Student: Which surface of the target, a bacterial YCII-related domain-containing protein, does this minibinder cover?

The target is MTHYLLSIYQPDGPPPSAEFLAPIMRDVEAVNAELRAAGAWVFAGGLHPPSTATVVRQKDDEMLMTDGPYVEGKEHIGGFTVIQAPDLDAALEWGRKLARATTLPIEVRPFQHGSFE

The starting binder is SDEEKAQQVRDLARMAVEKSRTDPEAREYYHRLFKLIARNQRRLGMEETAEIAEEAVREIERLMQ

Predicted complex (target, then binder):
């Protein structure tokens, strides 16, 4: 079993209303229920917009903090689900289900060995 | 079902276009969102939802004139 990060990408900007998101979130929760029933679900989370991020760096003896995301772009990660699956093909099938539920692209990325030990 | 998903996307597009009429920041956001939705749905072979999203993009683009 390998762990995979399934990341949802969306445009920058103020989030849509709860009314807009509710049916999408119901479909996402149905996929989460399938993941749990399969023993594949590990954890998931939604992220606040990239405007809430802070980049912390070390420069000489000082800590530098820069508001905003590290990578500036038109799209950002909006949320994620960590799963376990036997191989990439199985993880991609979960990715397809989430892509359908969200209507948005899902990046499927494997964890390095030992990350969950 | 595919029909339920298409109706869901149609309802979302309607809400997005309506908000875009009165809110320029929402207009920019929904323009980008529905372009991404349309591209993603085309890649998945979901033609009806892709067409709905593309129509929403065209409606929002008219508001940008």
């Amino acid at each position: 079993m390998t762990h995979y990060l399934l990341s949802i990408y969306q445009p920058d900007g103020p989030p849509p209303s709860a009314e807009f998101l509710a049916p999408i979130m119901r479909d996402v929760e149905a996929v989460n229920a399938e993941l749990r029933a399969a023993g594949a679900w590990v954890f998931a989370g939604g992220l606040h917009p990239p405007s809430t991020a802070t980049v912390v760096r070390q420069k000489d003896d000082e800590m530098l903090m820069t508001d905003g995301p590290y990578v500036e772009g038109k799209e950002h990660i909006g949320g994620f689900t960590v799963i376990q699956a036997p191989d990439l093909d199985a993880a991609l099938e979960w990715g397809r289900k989430l892509a359908r539920a969200t209507t948005l692209p899902i990046e499927v990325r494997p964890f390095q060995h030992g990350s969950f030990e | 079902s595919d029909e339920e998903k298409a109706q869901q996307v149609r309802d979302l597009a309607r809400m997005a276009v309506e908000k875009s009429r009165t809110d320029p920041e929402a207009r920019e956001y929904y323009h980008r969102l529905f372009k991404l939705i349309a591209r993603n749905q085309r890649r998945l072979g979901m033609e009806e939802t892709a067409e709905i999203a593309e129509e929403a993009v065209r409606e929002i683009e008219r508001l940008m004139q």

Tutor: Two binder helices cover a patch with nonpolar F20, I24 and L104, bordered by the P11 to P16 loop and charged D27, E75 and R100. All structures and outcomes here are computed predictions, not measurements.

Student: If we make K5R in the binder, do we lose affinity?

Tutor: No, predicted affinity holds about level. On the first helix, K5 forms a salt bridge with target D27 and hydrogen bonds to the backbone of R100 and A101. Arginine loses A101 but keeps the others, so either positive residue seems to serve. K5 stays.

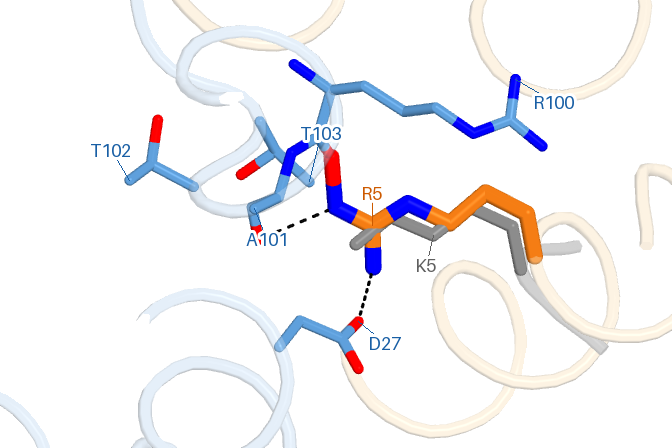
K5R beside target D27, R100 and A101, with the old side chain gray, the new one orange and target residues blue. Throughout, dashed lines are the polar contacts of just the one model drawn; some don't hold up in repeat predictions, and the text doesn't count them.

Student: Tell me whether Q8Y+Y30L+N40W affects binding.

Tutor: It seems to: predicted binding weakens greatly. Originally, Q8 hydrogen bonds to target D27 and the P23 backbone, Y30 touches F20, and N40 hydrogen bonds to the T103 and L104 backbone. Bulky rings may spoil those polar contacts, but the variant cannot be placed reliably, so the cause is uncertain.

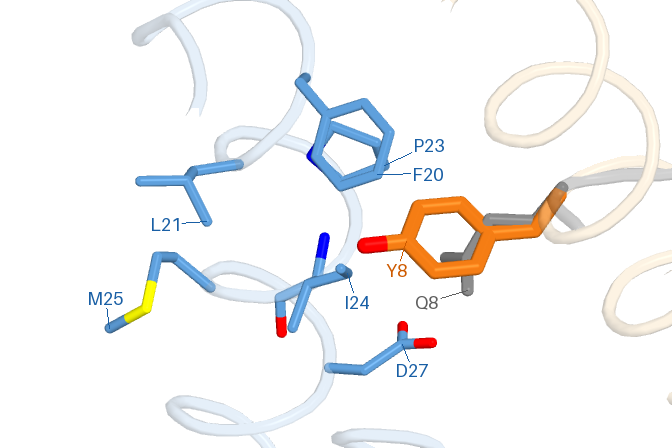
Q8Y near target P23, I24 and D27, with the variant laid onto the earlier design's pose.

Student: Would E25P+Q41N+L44V bind more weakly than the starting design, or more strongly?

Tutor: More weakly, the prediction says. All three lie on the second helix. Position 25 loses target P14, position 44 loses A99, and position 41 remains marginal. Binder N40 also lets go of L104. Shorter reach or proline's strain on a helix could be responsible.

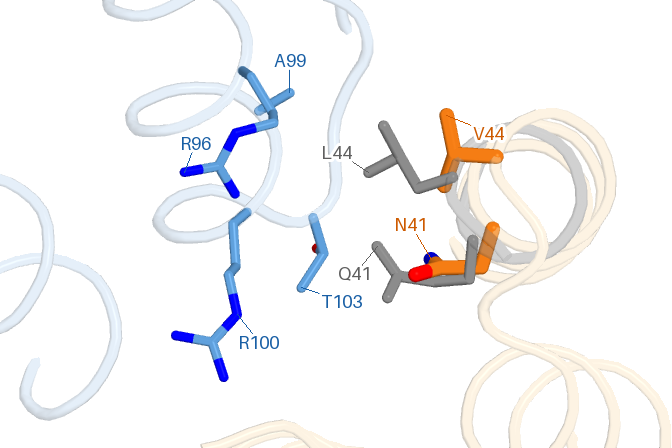
Q41N+L44V near target R96, A99, R100 and T103.

Student: How would L12M change the interaction?

Tutor: It is predicted to strengthen it. Leucine and methionine both rest against target F20 and I24 from the first helix, so the contacts alone don't explain the gain. Perhaps the flexible, unbranched chain fits this nonpolar patch more closely. This becomes the best design so far, and we build on it.

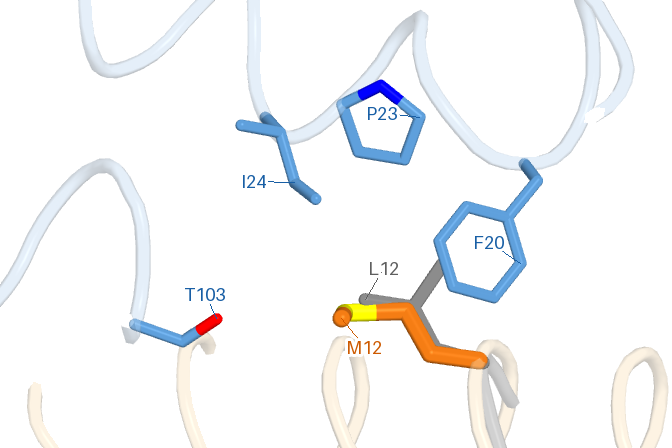
L12M against target F20 and I24.

Student: Does Q8L disrupt association with the target?

Tutor: Yes, modelled association is badly disrupted. Leucine still touches target P23 but cannot make glutamine's hydrogen bonds to D27 and the P23 backbone. That suggests this spot needs a polar tip, so Q8 stays.

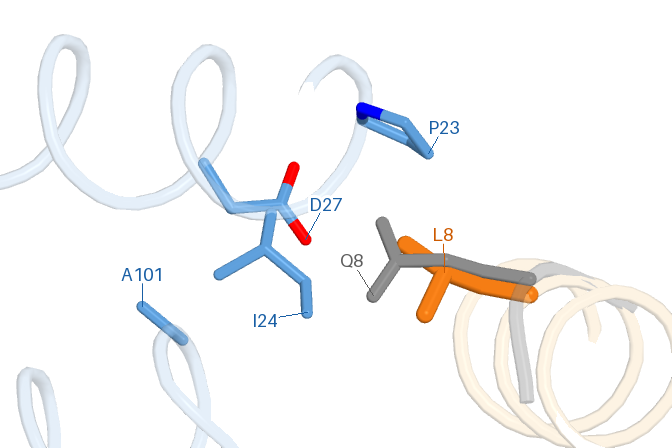
Q8L beside target P23 and D27.

Student: Would swapping the best design so far for the Y29R variant improve our hit?

Tutor: No, it is a predicted setback. Y29, on the second helix, lies along target P11, D12, G13 and P16. Arginine reaches only P14, which binder E25 then loses. A flat aromatic ring probably suits this proline-rich loop better than a flexible charged chain.

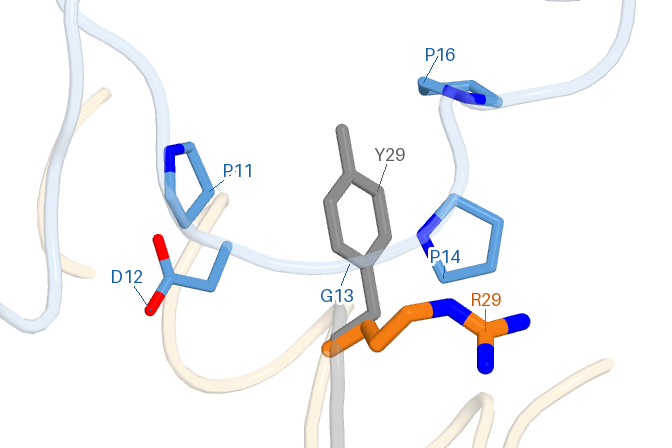
Y29R along the target loop from P11 to P16.

Student: Do we lose affinity with S1N?

Tutor: No, computed affinity is about the same. The binder's first residue hydrogen bonds to target R100 through its backbone, which either amino acid can presumably do equally well. We keep serine.

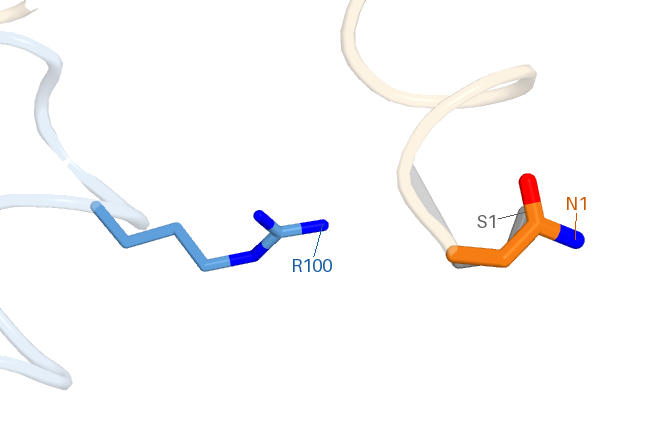
S1N next to target R100.

Student: Tell me whether K5Y+L33Y+L36I makes a difference to binding.

Tutor: It appears to: modelled binding is far weaker. Y5 gives up the salt bridge to target D27, and binder Q8 loses its contacts too. On the second helix, Y33 keeps P11, F20 and L104 while adding hydrogen bonds to T103 and the T102 backbone, and I36 trades L104 for P11. Losing the polar contacts around D27 may outweigh those additions, though no substitution is isolated.

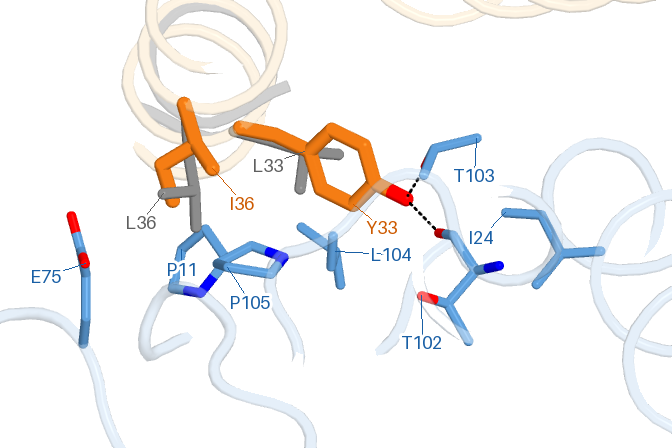
L33Y+L36I among target P11, E75, T102, T103 and L104.

Student: Would L36Y bind more weakly than the best design so far, or more strongly?

Tutor: Much more weakly, by prediction. L36 sits against target E75, L104 and P105. Tyrosine keeps these, adds Y9, Q10 and P11, and hydrogen bonds to E75. However, binder N40, one helical turn away, loses both backbone hydrogen bonds. The larger ring may push its neighbor out of position, so extra contacts can come at a cost.

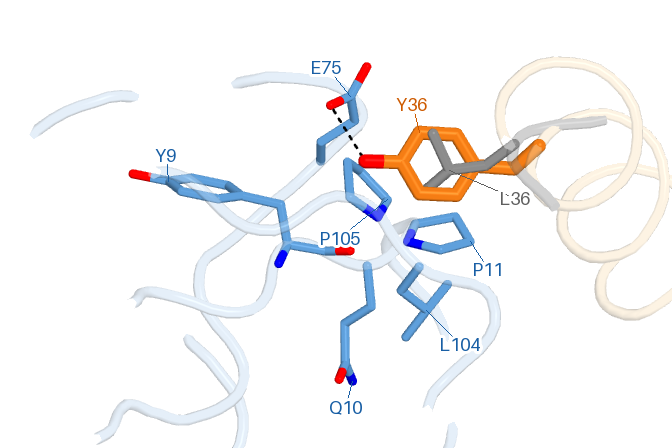
L36Y among target Y9, Q10, P11, E75, L104 and P105.

Student: How would M15K+F34L+L44V alter the interaction?

Tutor: The expected effect is a sharp weakening. M15, on the first helix, leans on target E19 and F20, whereas lysine only grazes them, despite E19's opposite charge. The smaller L34 and V44 lose F20 and A99 respectively, and binder N40 drops its bond to L104. The combined loss of nonpolar packing is a plausible cause.

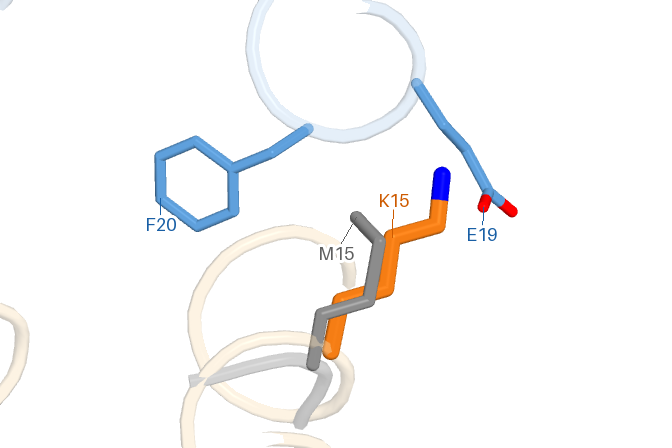
M15K near target E19 and F20.

Student: Does E25A disrupt association?

Tutor: No, predicted association is essentially unaffected. E25 touches target P14 and alanine hardly does, so that contact seems to contribute little. The substitution is not carried forward.

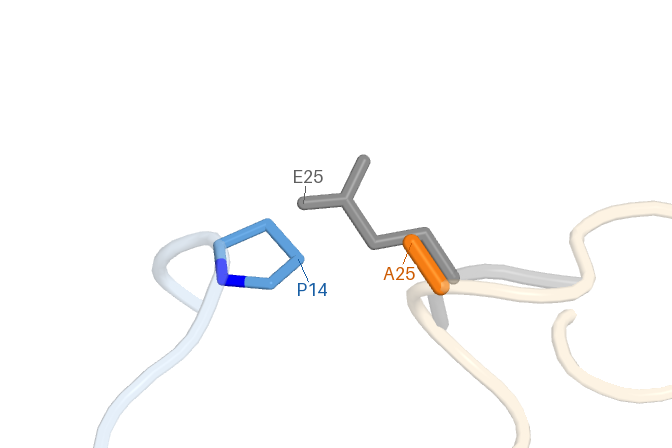
E25A near target P14.

Student: Would switching to K5H+M12W+A16S give us a better hit?

Tutor: No, the prediction is a large step back. H5 has a hydrogen bond to target D27 in place of the salt bridge, and loses A101. W12 still touches F20 and I24, while position 16 only brushes F20 either way. Nearby, binder Q8 loses P23 and M15 loses E19. The lost charge or tryptophan's bulk could be unsettling the first helix.

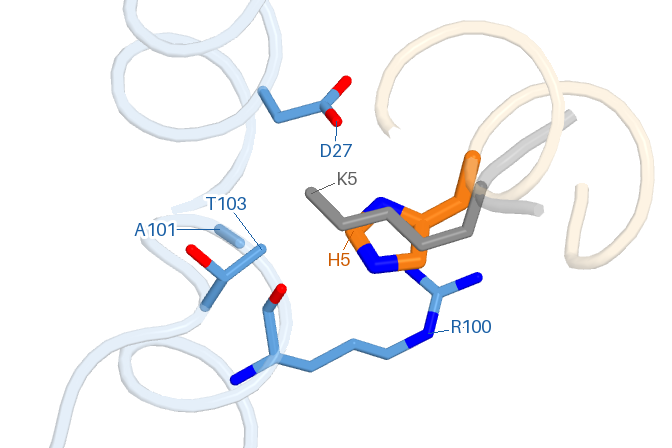
K5H beside target D27, R100 and A101.

Student: If we make M12L+M15E+E28A, is affinity lost?

Tutor: Yes, predicted affinity falls. L12 still meets target F20 and I24, but this reverses the earlier favorable substitution. E15 keeps F20 and loses E19, perhaps through repulsion between like charges. Position 28 has no lasting target contact in either form.

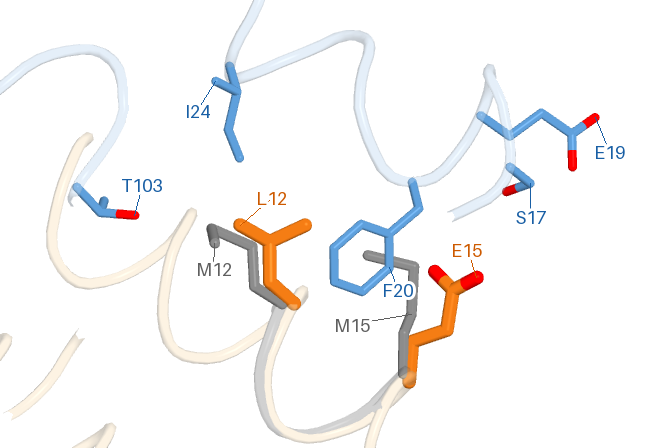
M12L+M15E near target E19, F20 and I24.

Student: Tell me whether N40Y affects binding.

Tutor: It seems to: computed binding weakens. Asparagine's compact amide hydrogen bonds to the backbone of target T103 and L104, while tyrosine touches only P105. Binder L44 also loses A99. Together with the earlier variant containing N40W, this suggests a large ring suits this spot poorly.

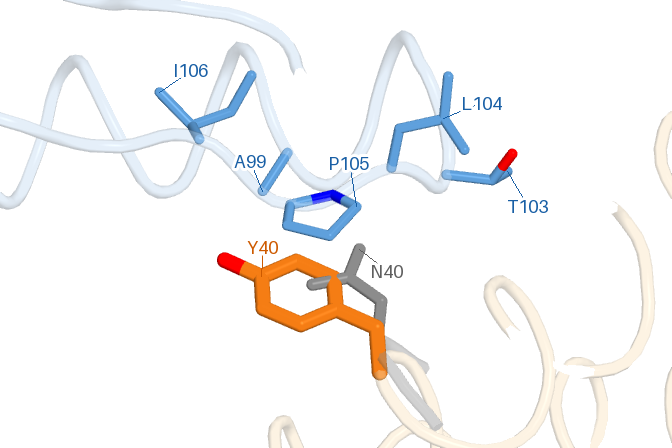
N40Y beside target T103, L104 and P105.

Student: Would M15I+E25K+Q41F bind more weakly or more strongly than the best design so far?

Tutor: More strongly, the prediction says. I15 keeps target E19 and F20, and K25 leaves P14. Where Q41 only skimmed A99 and T103, F41 settles against T103. Binder M12 also gains T103 and L44 gains R96, although K5 and N40 each lose a backbone hydrogen bond. Fuller packing around T103 may explain the gain, but no single substitution can take the credit. We carry all three forward.

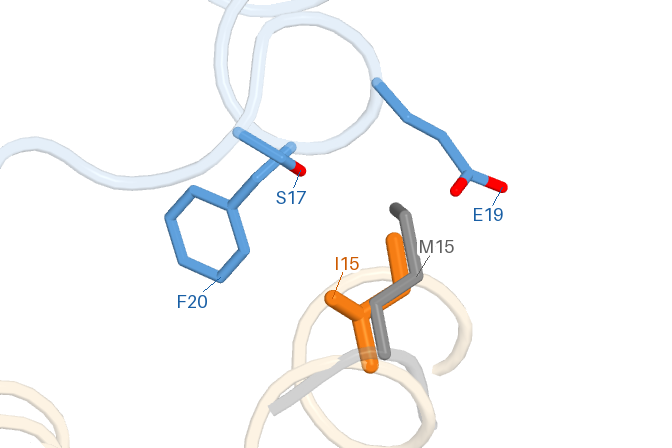
M15I beside target S17, E19 and F20.

Student: How would M12Y+Y29G+F34V change the interaction?

Tutor: It is predicted to weaken it greatly. Y12 adds target P23 to its contacts, but G29 loses the whole proline-rich loop and V34 loses F20. Binder Y30 also leaves F20, and Q8 leaves P23. New contacts, including a salt bridge from binder R39 to target E75, apparently cannot make up for the lost packing.

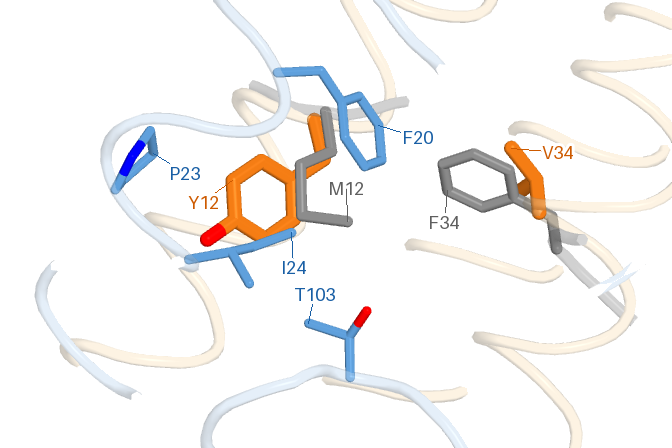
M12Y+F34V near target F20, P23, I24 and T103.

Student: Which design is best overall?

Tutor: The one with L12M+M15I+E25K+Q41F. It is predicted to bind far better than the start, with a confidently modelled interface.

Its sequence is SDEEKAQQVRDMARIAVEKSRTDPKAREYYHRLFKLIARNFRRLGMEETAEIAEEAVREIERLMQ

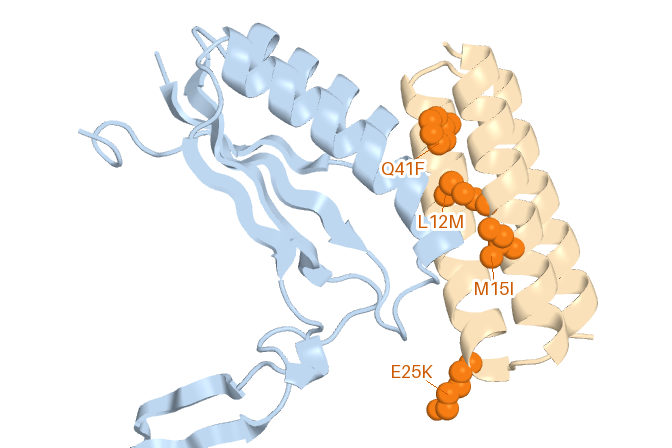
The final complex, with the target pale blue, the binder pale orange and side chains that differ from the start as orange spheres.

Student: So what does this target want from a binder?

Tutor: The predictions favor nonpolar coverage of target F20 and I24, with methionine preferred to leucine at binder position 12, supported by I15, Y30, L33 and F34. They favor tyrosine at 29 along the proline-rich loop, and leucine at 36 beside L104. In the best design, I37 and F41 cover T103 and L44 reaches A99, though none of these is varied alone.

The favored polar residues are lysine or arginine at 5 for target D27, asparagine at 40 for the backbone around T103, and glutamine at 8, although its hydrogen bonds are not evident in the final model. Positions 1 and 25 look more tolerant. The predictions argue against large rings at 36 or 40 and leucine at 8. Less certainly, since these substitutions come in groups, they argue against removing the charge at 5, adding charge at 15, putting aromatic rings at 12, or shrinking 34 and 44.